The starting design is a nanobody that sits against its target, a DUF1918 domain-containing protein, mainly through CDR1 and CDR2.

Target sequence: MMAQIDADNSHPKPDDGKIIELEPGSQPLVRVGEIYGRAIKYTRTFGLVEWVDDRRIYHVEWFPAGQVRRVDEETWRGRPL

Starting nanobody: QVQLQESGGGLVQAGGSLRLSCAASGNISEIFSIGWYRQAPGKEREFVAAIVGEDNTDYADSVKGRFTISRDNAKNTVYLQMNSLKPEDTAVYYCASGGGTYWGQGTQVTVSS

The predicted pose of the binder on its target:
């Protein structure tokens, strides 16, 4: 395994604990405002969310954990990842 | 806005056990991150344990192996089972969602030697 370098994301904040990867099968479907995606990593106060937008462009970005809402498959309106 | 209410604190002898409860006003199955922090007199608030996503759990090194966090979606409640308690665990314990975006009012745990 190589250490993952997340060049597309700003560091969430100092003293926020280690970045922890969510294991496959435990990566929840989520919503952040109008974004529907999947959470793949977290720190103490942030979640890393990946999604594909309406132009079919892949994104990954850190959001404050309080803005991240889990959704079930029936209500998730995201594009395939 | 999430309202959180802790309960289950009290006085216990070293080596004993307590279970803390955190009742939430919203649907806890929709909360990405929920957990426990504690603050002893004269010290900074410190992380204790959290559930992230569906079932990923994380613990501070000082409590790993002694404390267990769990969630009961039907009761809309998060629990902290605290075993093998030490005087150093004496603190006000807070339930928090979103890594500290919303906090409960806290419950006192006092462990006597």
């Amino acid at each position: 395994m190589m250490a993952q370098i997340d060049a597309d994301n700003s560091h969430p904040k100092p003293d926020d604990g280690k970045i922890i990867e969510l294991e496959p099968g435990s990566q929840p479907l989520v919503r952040v405002g109008e974004i529907y995606g999947r959470a793949i990593k977290y720190t103490r106060t942030f979640g890393l969310v990946e999604w594909v937008d309406d132009r079919r462009i892949y994104h990954v970005e850190w959001f404050p954990a309080g803005q991240v809402r889990r959704v079930d498959e029936e209500t998730w309106r995201g594009r395939p990842l | 806005q999430v309202q959180l209410q802790e309960s289950g604190g009290g006085l216990v002898q070293a080596g004993g056990s307590l279970r803390l409860s955190c009742a939430a006003s919203g649907n806890i199955s929709e909360i990405f991150s929920i957990g426990w922090y504690r603050q002893a007199p004269g010290k900074e608030r410190e992380f204790v344990a959290a559930i992230v996503g569906e079932d990923n759990t994380d613990y501070a090194d000082s409590v790993k192996g002694r404390f267990t966090i769990s969630r009961d979606n039907a009761k809309n409640t998060v629990y902290l089972q605290m075993n093998s308690l030490k005087p150093e665990d004496t603190a006000v314990y807070y339930c928090a969602s979103g890594g500290g975006t919303y906090w409960g009012q806290g419950t006192q745990v006092t462990v006597s030697s």

Residues are numbered sequentially along each chain, not by an antibody scheme. All structures and binding effects described here are computed, and none is measured.

In CDR1, F32 lies among target L22, P28, A39, Y42, G47, A65 and V68. S29 and E30 make backbone hydrogen bonds to target R70, and E30 forms a salt bridge with target R69. In CDR2, V52 rests on target Y42, N56 rests on target L22, and E54 pairs with target R70. CDR3 T101 meets target G66, while framework F47 meets target R44 and framework R71 brings a like charge near target R70.

Each trial makes substitutions in the template, the best design so far, and is compared with it.

## Trial 1: CDR2 and CDR3

What does N56M/G98Q do? The pair is predicted to weaken binding. N56 lies against target L22, and G98 grazes target T45, A65 and G66. The longer side chains may be hard to accommodate, but the variant cannot be placed reliably, so its contacts are unknown.

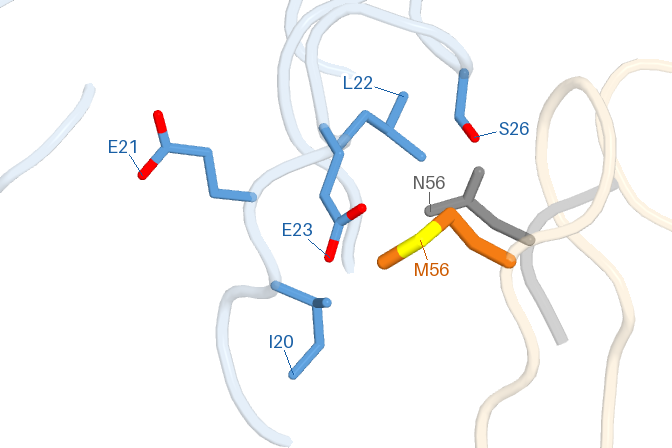
N56M near target I20, L22 and S26, with the old side chain gray, the new one orange and target residues blue. In every panel, a dashed line is a polar contact in that particular model; the text counts only contacts that most of the models share.

## Trial 2: CDR1 and CDR3

How does F32Y/G98A fare? Predicted affinity is lower. Tyrosine adds a hydroxyl to a ring in largely nonpolar surroundings, and alanine adds a methyl beside target A65 and G66. Either could be costly, and no dependable pose emerges to show which.

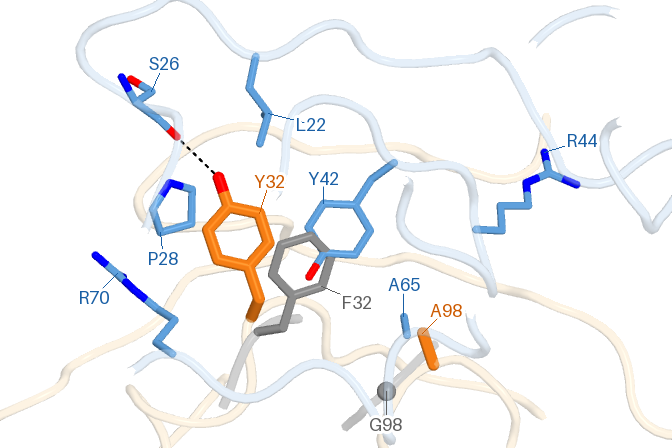
F32Y/G98A with target L22, P28, Y42 and A65.

## Trial 3: CDR1 and CDR3

What comes of I31L/Y102T? It is predicted to be beneficial and becomes the template. I31 only brushes target R70, L31 brushes both R69 and R70, and position 102 has no lasting target contact before or after. These contacts do not explain the gain. In the new template, E30 no longer shows its salt bridge to target R69, nor F32 its contact with target L22.

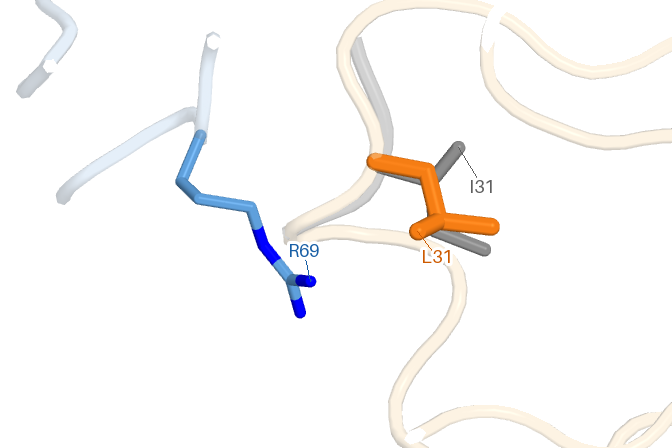
I31L beside target R69.

## Trial 4: CDR1 and CDR2

What is the effect of F32Y/V52F? It is predicted to be highly damaging. Binder F32 and V52 both lean on target Y42, so enlarging them together may crowd that ring. This is an inference, since the variant has no reliable pose.

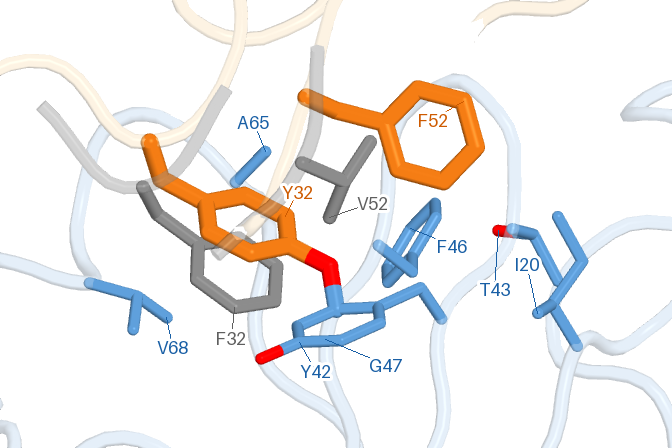
F32Y/V52F with target I20, Y42, A65 and V68.

## Trial 5: CDR1 and CDR3

How does E30W/G98F compare? Predicted affinity is much lower. E30 hydrogen-bonds backbone to backbone with target R70, and G98 skims target T45, A65 and G66. The new rings remove an acid near the target's arginines and add bulk at both sites, and the variant's placement is uncertain.

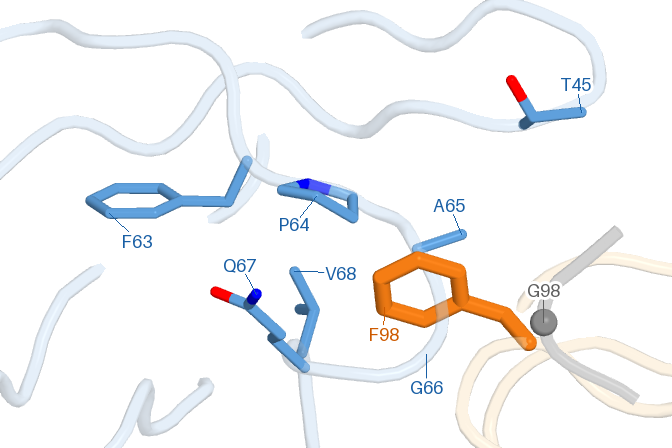
G98F, laid onto the template's pose, near target T45, A65 and G66.

## Trial 6: CDR1

What happens with S29N/F32V? The pair is predicted to weaken binding greatly, and no trustworthy pose is found. The template's hydrogen bond from S29 to target R70 involves backbone, so asparagine could in principle keep it. Valine seems the likelier problem, being too short to span target P28, Y42 and V68 as F32 does.

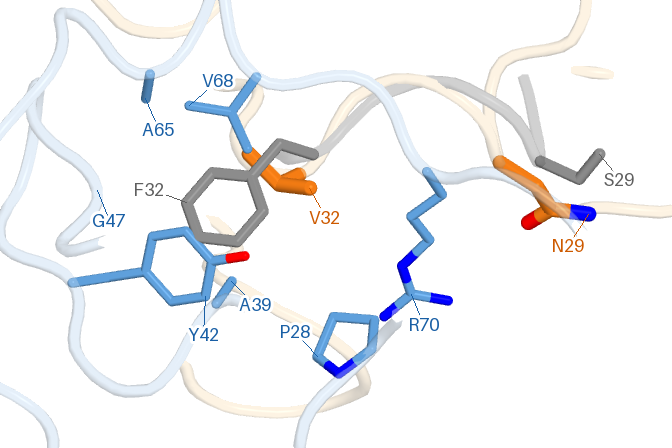
S29N/F32V with target P28, Y42, V68 and R70.

## Trial 7: CDR1 and CDR2

What does S29Q/N56W bring? It is predicted to be deleterious. Q29 keeps the backbone hydrogen bond to target R70, while W56 trades target L22 for I20 and Y42. The large ring finds hydrophobic partners, but leaving L22 or lengthening residue 29 may outweigh that.

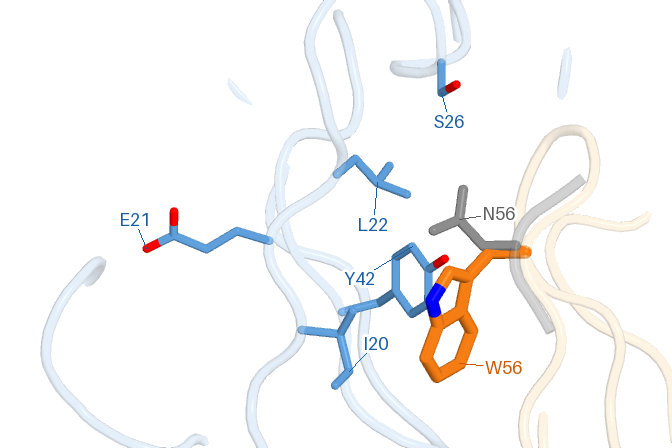
N56W with target I20, L22 and Y42.

## Trial 8: CDR1 and CDR3

How does S29Q/G98N turn out? Predicted affinity is lower. Q29 again holds target R70, N98 presses against target A65 and G66 where glycine only grazes them, and binder D55 gains a hydrogen bond to target S26. The added contacts do not account for the decline. S29Q is shared with trial 7, but is never tested alone.

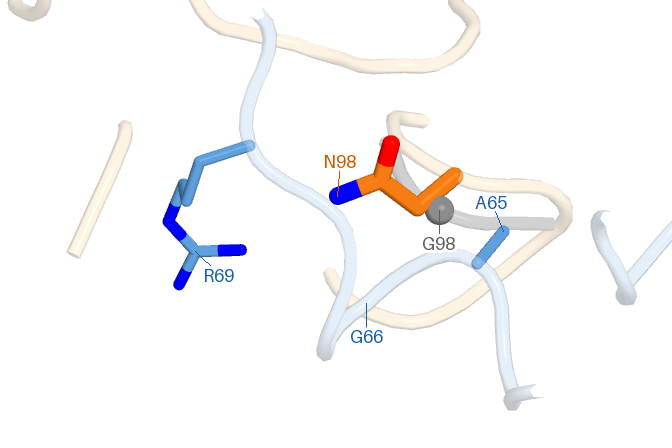
G98N with target A65, G66 and R69.

## Trial 9: CDR1 and CDR2

What does E30D/N56V do? It is predicted to strengthen binding greatly and is carried forward as the template. D30 preserves the backbone hydrogen bond with target R70, V56 stays on target L22, and binder D58 gains contact with target I20. A compact nonpolar valine plausibly suits that leucine better than a polar amide does, though the shorter acid at position 30 may share the credit.

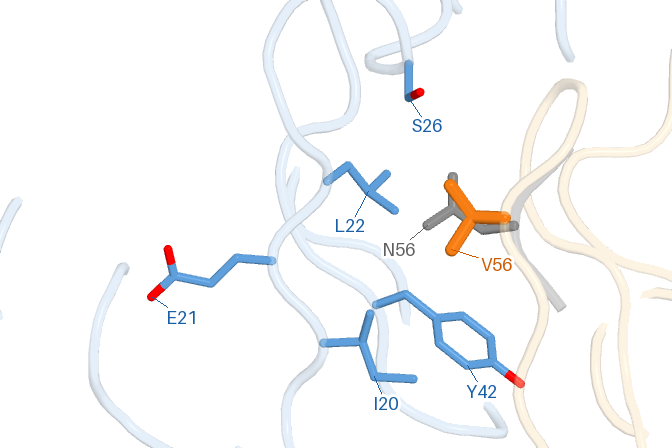
N56V with target I20, L22 and Y42.

## Trial 10: CDR2

What follows from E54K/V56L? The pair is predicted to be strongly deleterious. L56 still rests on target L22, but the salt bridge from E54 to target R70 gives way to a glancing contact from lysine. Charge reversal is the likely cause, especially with binder R71 already near that arginine.

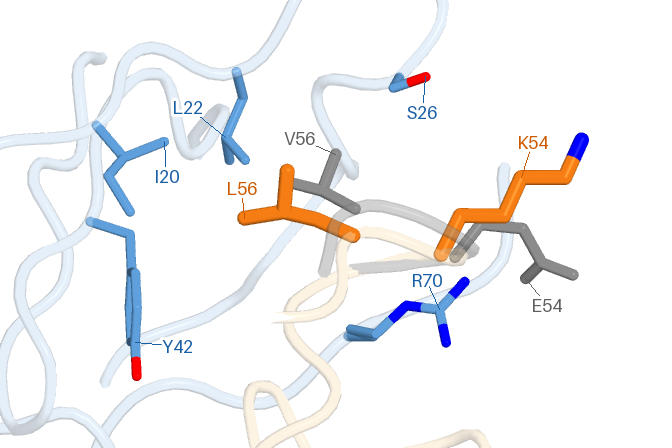
E54K/V56L with target L22, Y42 and R70.

## Trial 11: CDR2 and CDR3

How does E54G/G99S fare? Predicted affinity falls sharply. Glycine cannot form the salt bridge that E54 makes with target R70, and serine adds a side chain where G99 skims target R44 and T45. Without a reliable pose, the two effects cannot be separated.

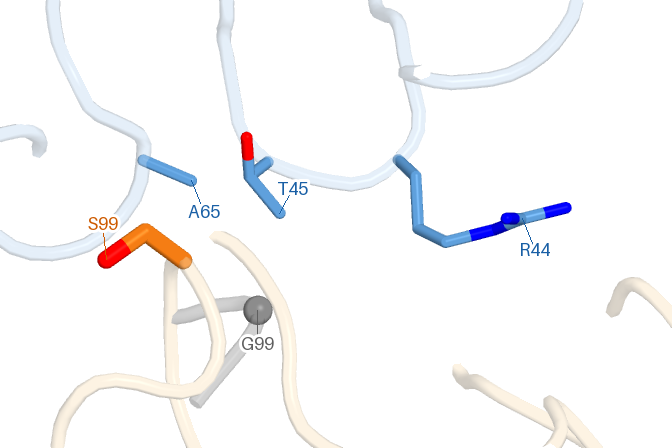
G99S near target R44, T45 and A65.

## Trial 12: CDR1 and CDR2

What is the result of F32Q/D55Y? It is predicted to be very damaging, and the binding position is unresolved. Glutamine would put a polar amide among target P28, A39 and V68, which probably suit the phenyl ring better. D55 only brushes target S26, so the tyrosine's role is unclear.

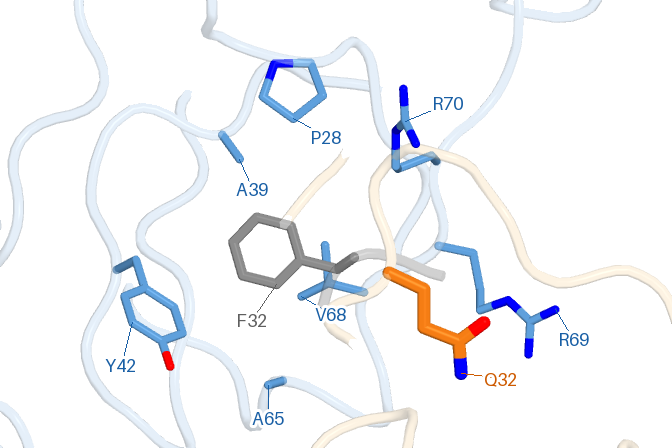
F32Q, laid onto the template's pose, among target P28, A39, Y42 and V68.

## Trial 13: CDR2 and CDR3

What about V52T/G98K? The pair is predicted to weaken binding substantially. Threonine keeps valine's shape but would offer target Y42 a hydroxyl in place of a methyl, while lysine adds length and charge beside target A65 and G66. No convincing pose shows which matters more.

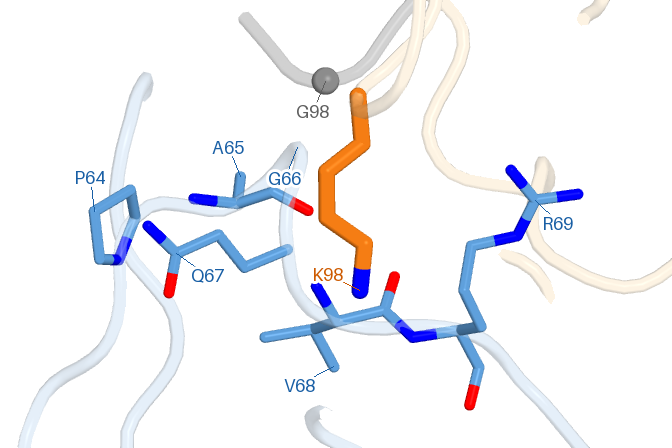
G98K, laid onto the template's pose, near target A65, G66 and R69.

## Trial 14: CDR1 and CDR2

How does F32V/V56G compare? Predicted affinity is far lower. F32 covers the patch around target P28 and Y42, and V56 covers target L22. Shrinking both probably removes much of the hydrophobic contact, consistent with the variant having no dependable placement.

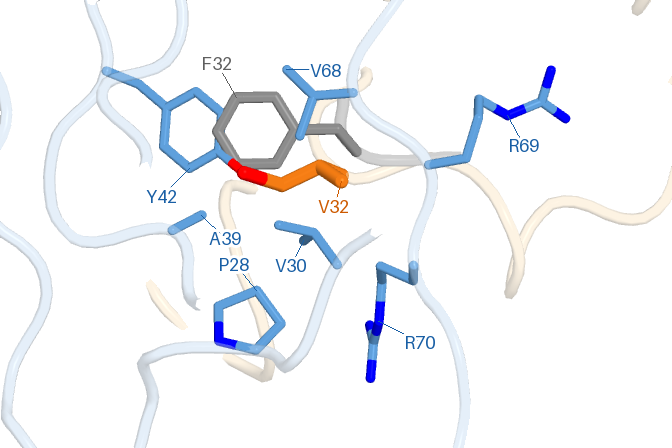
F32V with target P28, A39, Y42 and V68.

## Trial 15: CDR1 and CDR2

What does F32I/G53Y do? It is predicted to be severely deleterious, and the pose is uncertain. Isoleucine is hydrophobic but lacks the flat ring that F32 sets against target Y42 and its neighbors. G53 makes a backbone hydrogen bond to target R70 in the template, and tyrosine may disturb the loop shape that allows it.

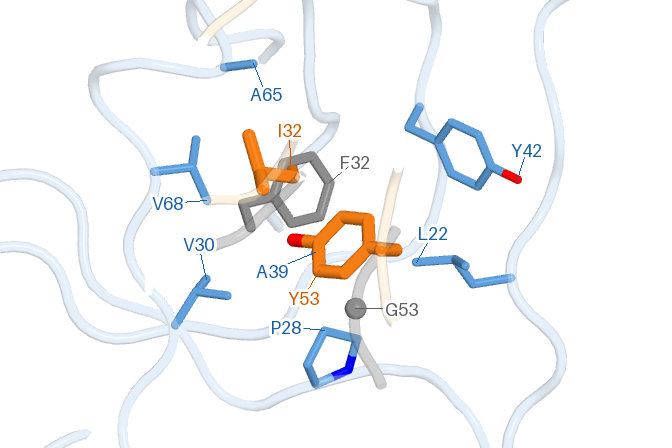
F32I/G53Y with target L22, P28, Y42 and V68.

## Trial 16: CDR2 and CDR3

What comes of V52I/G99S? Predicted affinity drops a long way. I52 remains on target Y42, while position 99 goes from grazing target R44 and T45 to grazing T45, P64, A65 and G66. Binder D58 loses target I20, and binder T101 loses target G66. Even small additions here appear to displace neighboring contacts.

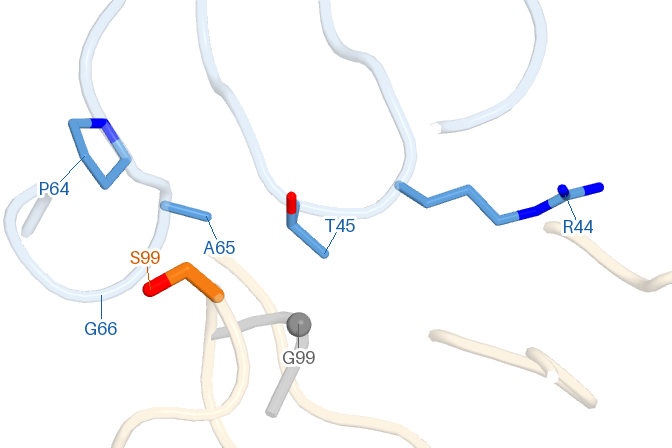
G99S with target T45, P64, A65 and G66.

## Trial 17: CDR1 and CDR3

What is the effect of D30P/T101D? It is predicted to be highly damaging. Proline has no backbone NH, which may explain why position 30 loses its hydrogen bond with target R70, and D101 gives up the threonine's contact with target G66. The pose shifts: binder S33 reaches target Y42, but the salt bridge between E54 and target R70 is lost.

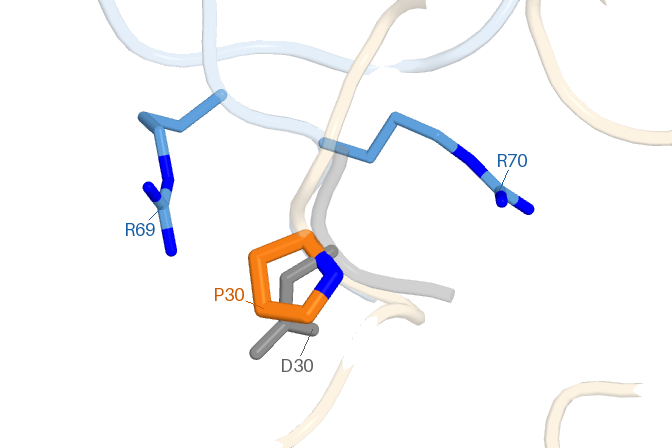
D30P near target R69 and R70.

## The resulting design

The best design overall is the template from trial 9, carrying E30D/I31L/N56V/Y102T. Its predicted affinity is much higher than the starting design's, and its modelled interface is moderately confident.

Final nanobody: QVQLQESGGGLVQAGGSLRLSCAASGNISDLFSIGWYRQAPGKEREFVAAIVGEDVTDYADSVKGRFTISRDNAKNTVYLQMNSLKPEDTAVYYCASGGGTTWGQGTQVTVSS

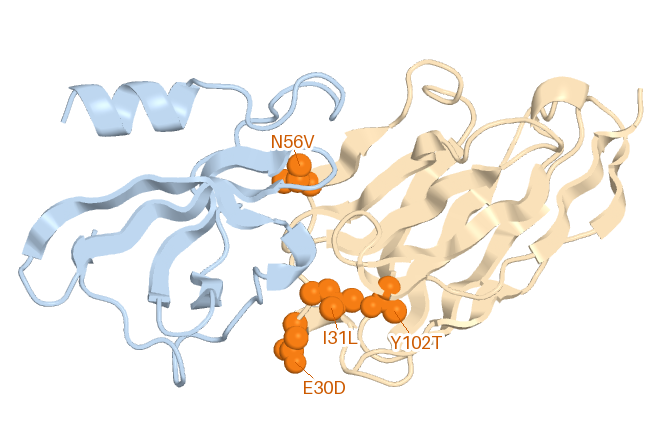
The final complex, with the target pale blue, the binder pale orange and side chains that differ from the start as orange spheres.

## What does this target want from a binder?

The predictions favor a phenylalanine at binder position 32, set among target P28, A39, Y42, G47, A65 and V68. Every variant with tyrosine, valine, isoleucine or glutamine there lacks a reliable pose. Nearby they favor compact hydrophobic side chains, with V52 on target Y42 and V56 on target L22. Binder D58 adds contact with target I20 and Y42, F47 with target R44, and T101 with target G66.

Target R70 is the polar anchor. The favored design holds it through backbone hydrogen bonds from S29, D30 and G53 and a salt bridge from E54, which argues for keeping an acid at 54 and avoiding proline at 30. L31 and T102 are favored as a pair, for reasons the contacts do not reveal.

The predictions also favor glycine at binder positions 98 and 99, since every variant with a side chain there fares worse. They discourage polar or larger residues at 52, bulk at 53 and positive charge at 54. All substitutions are tested in pairs, so each preference at a single position remains an inference.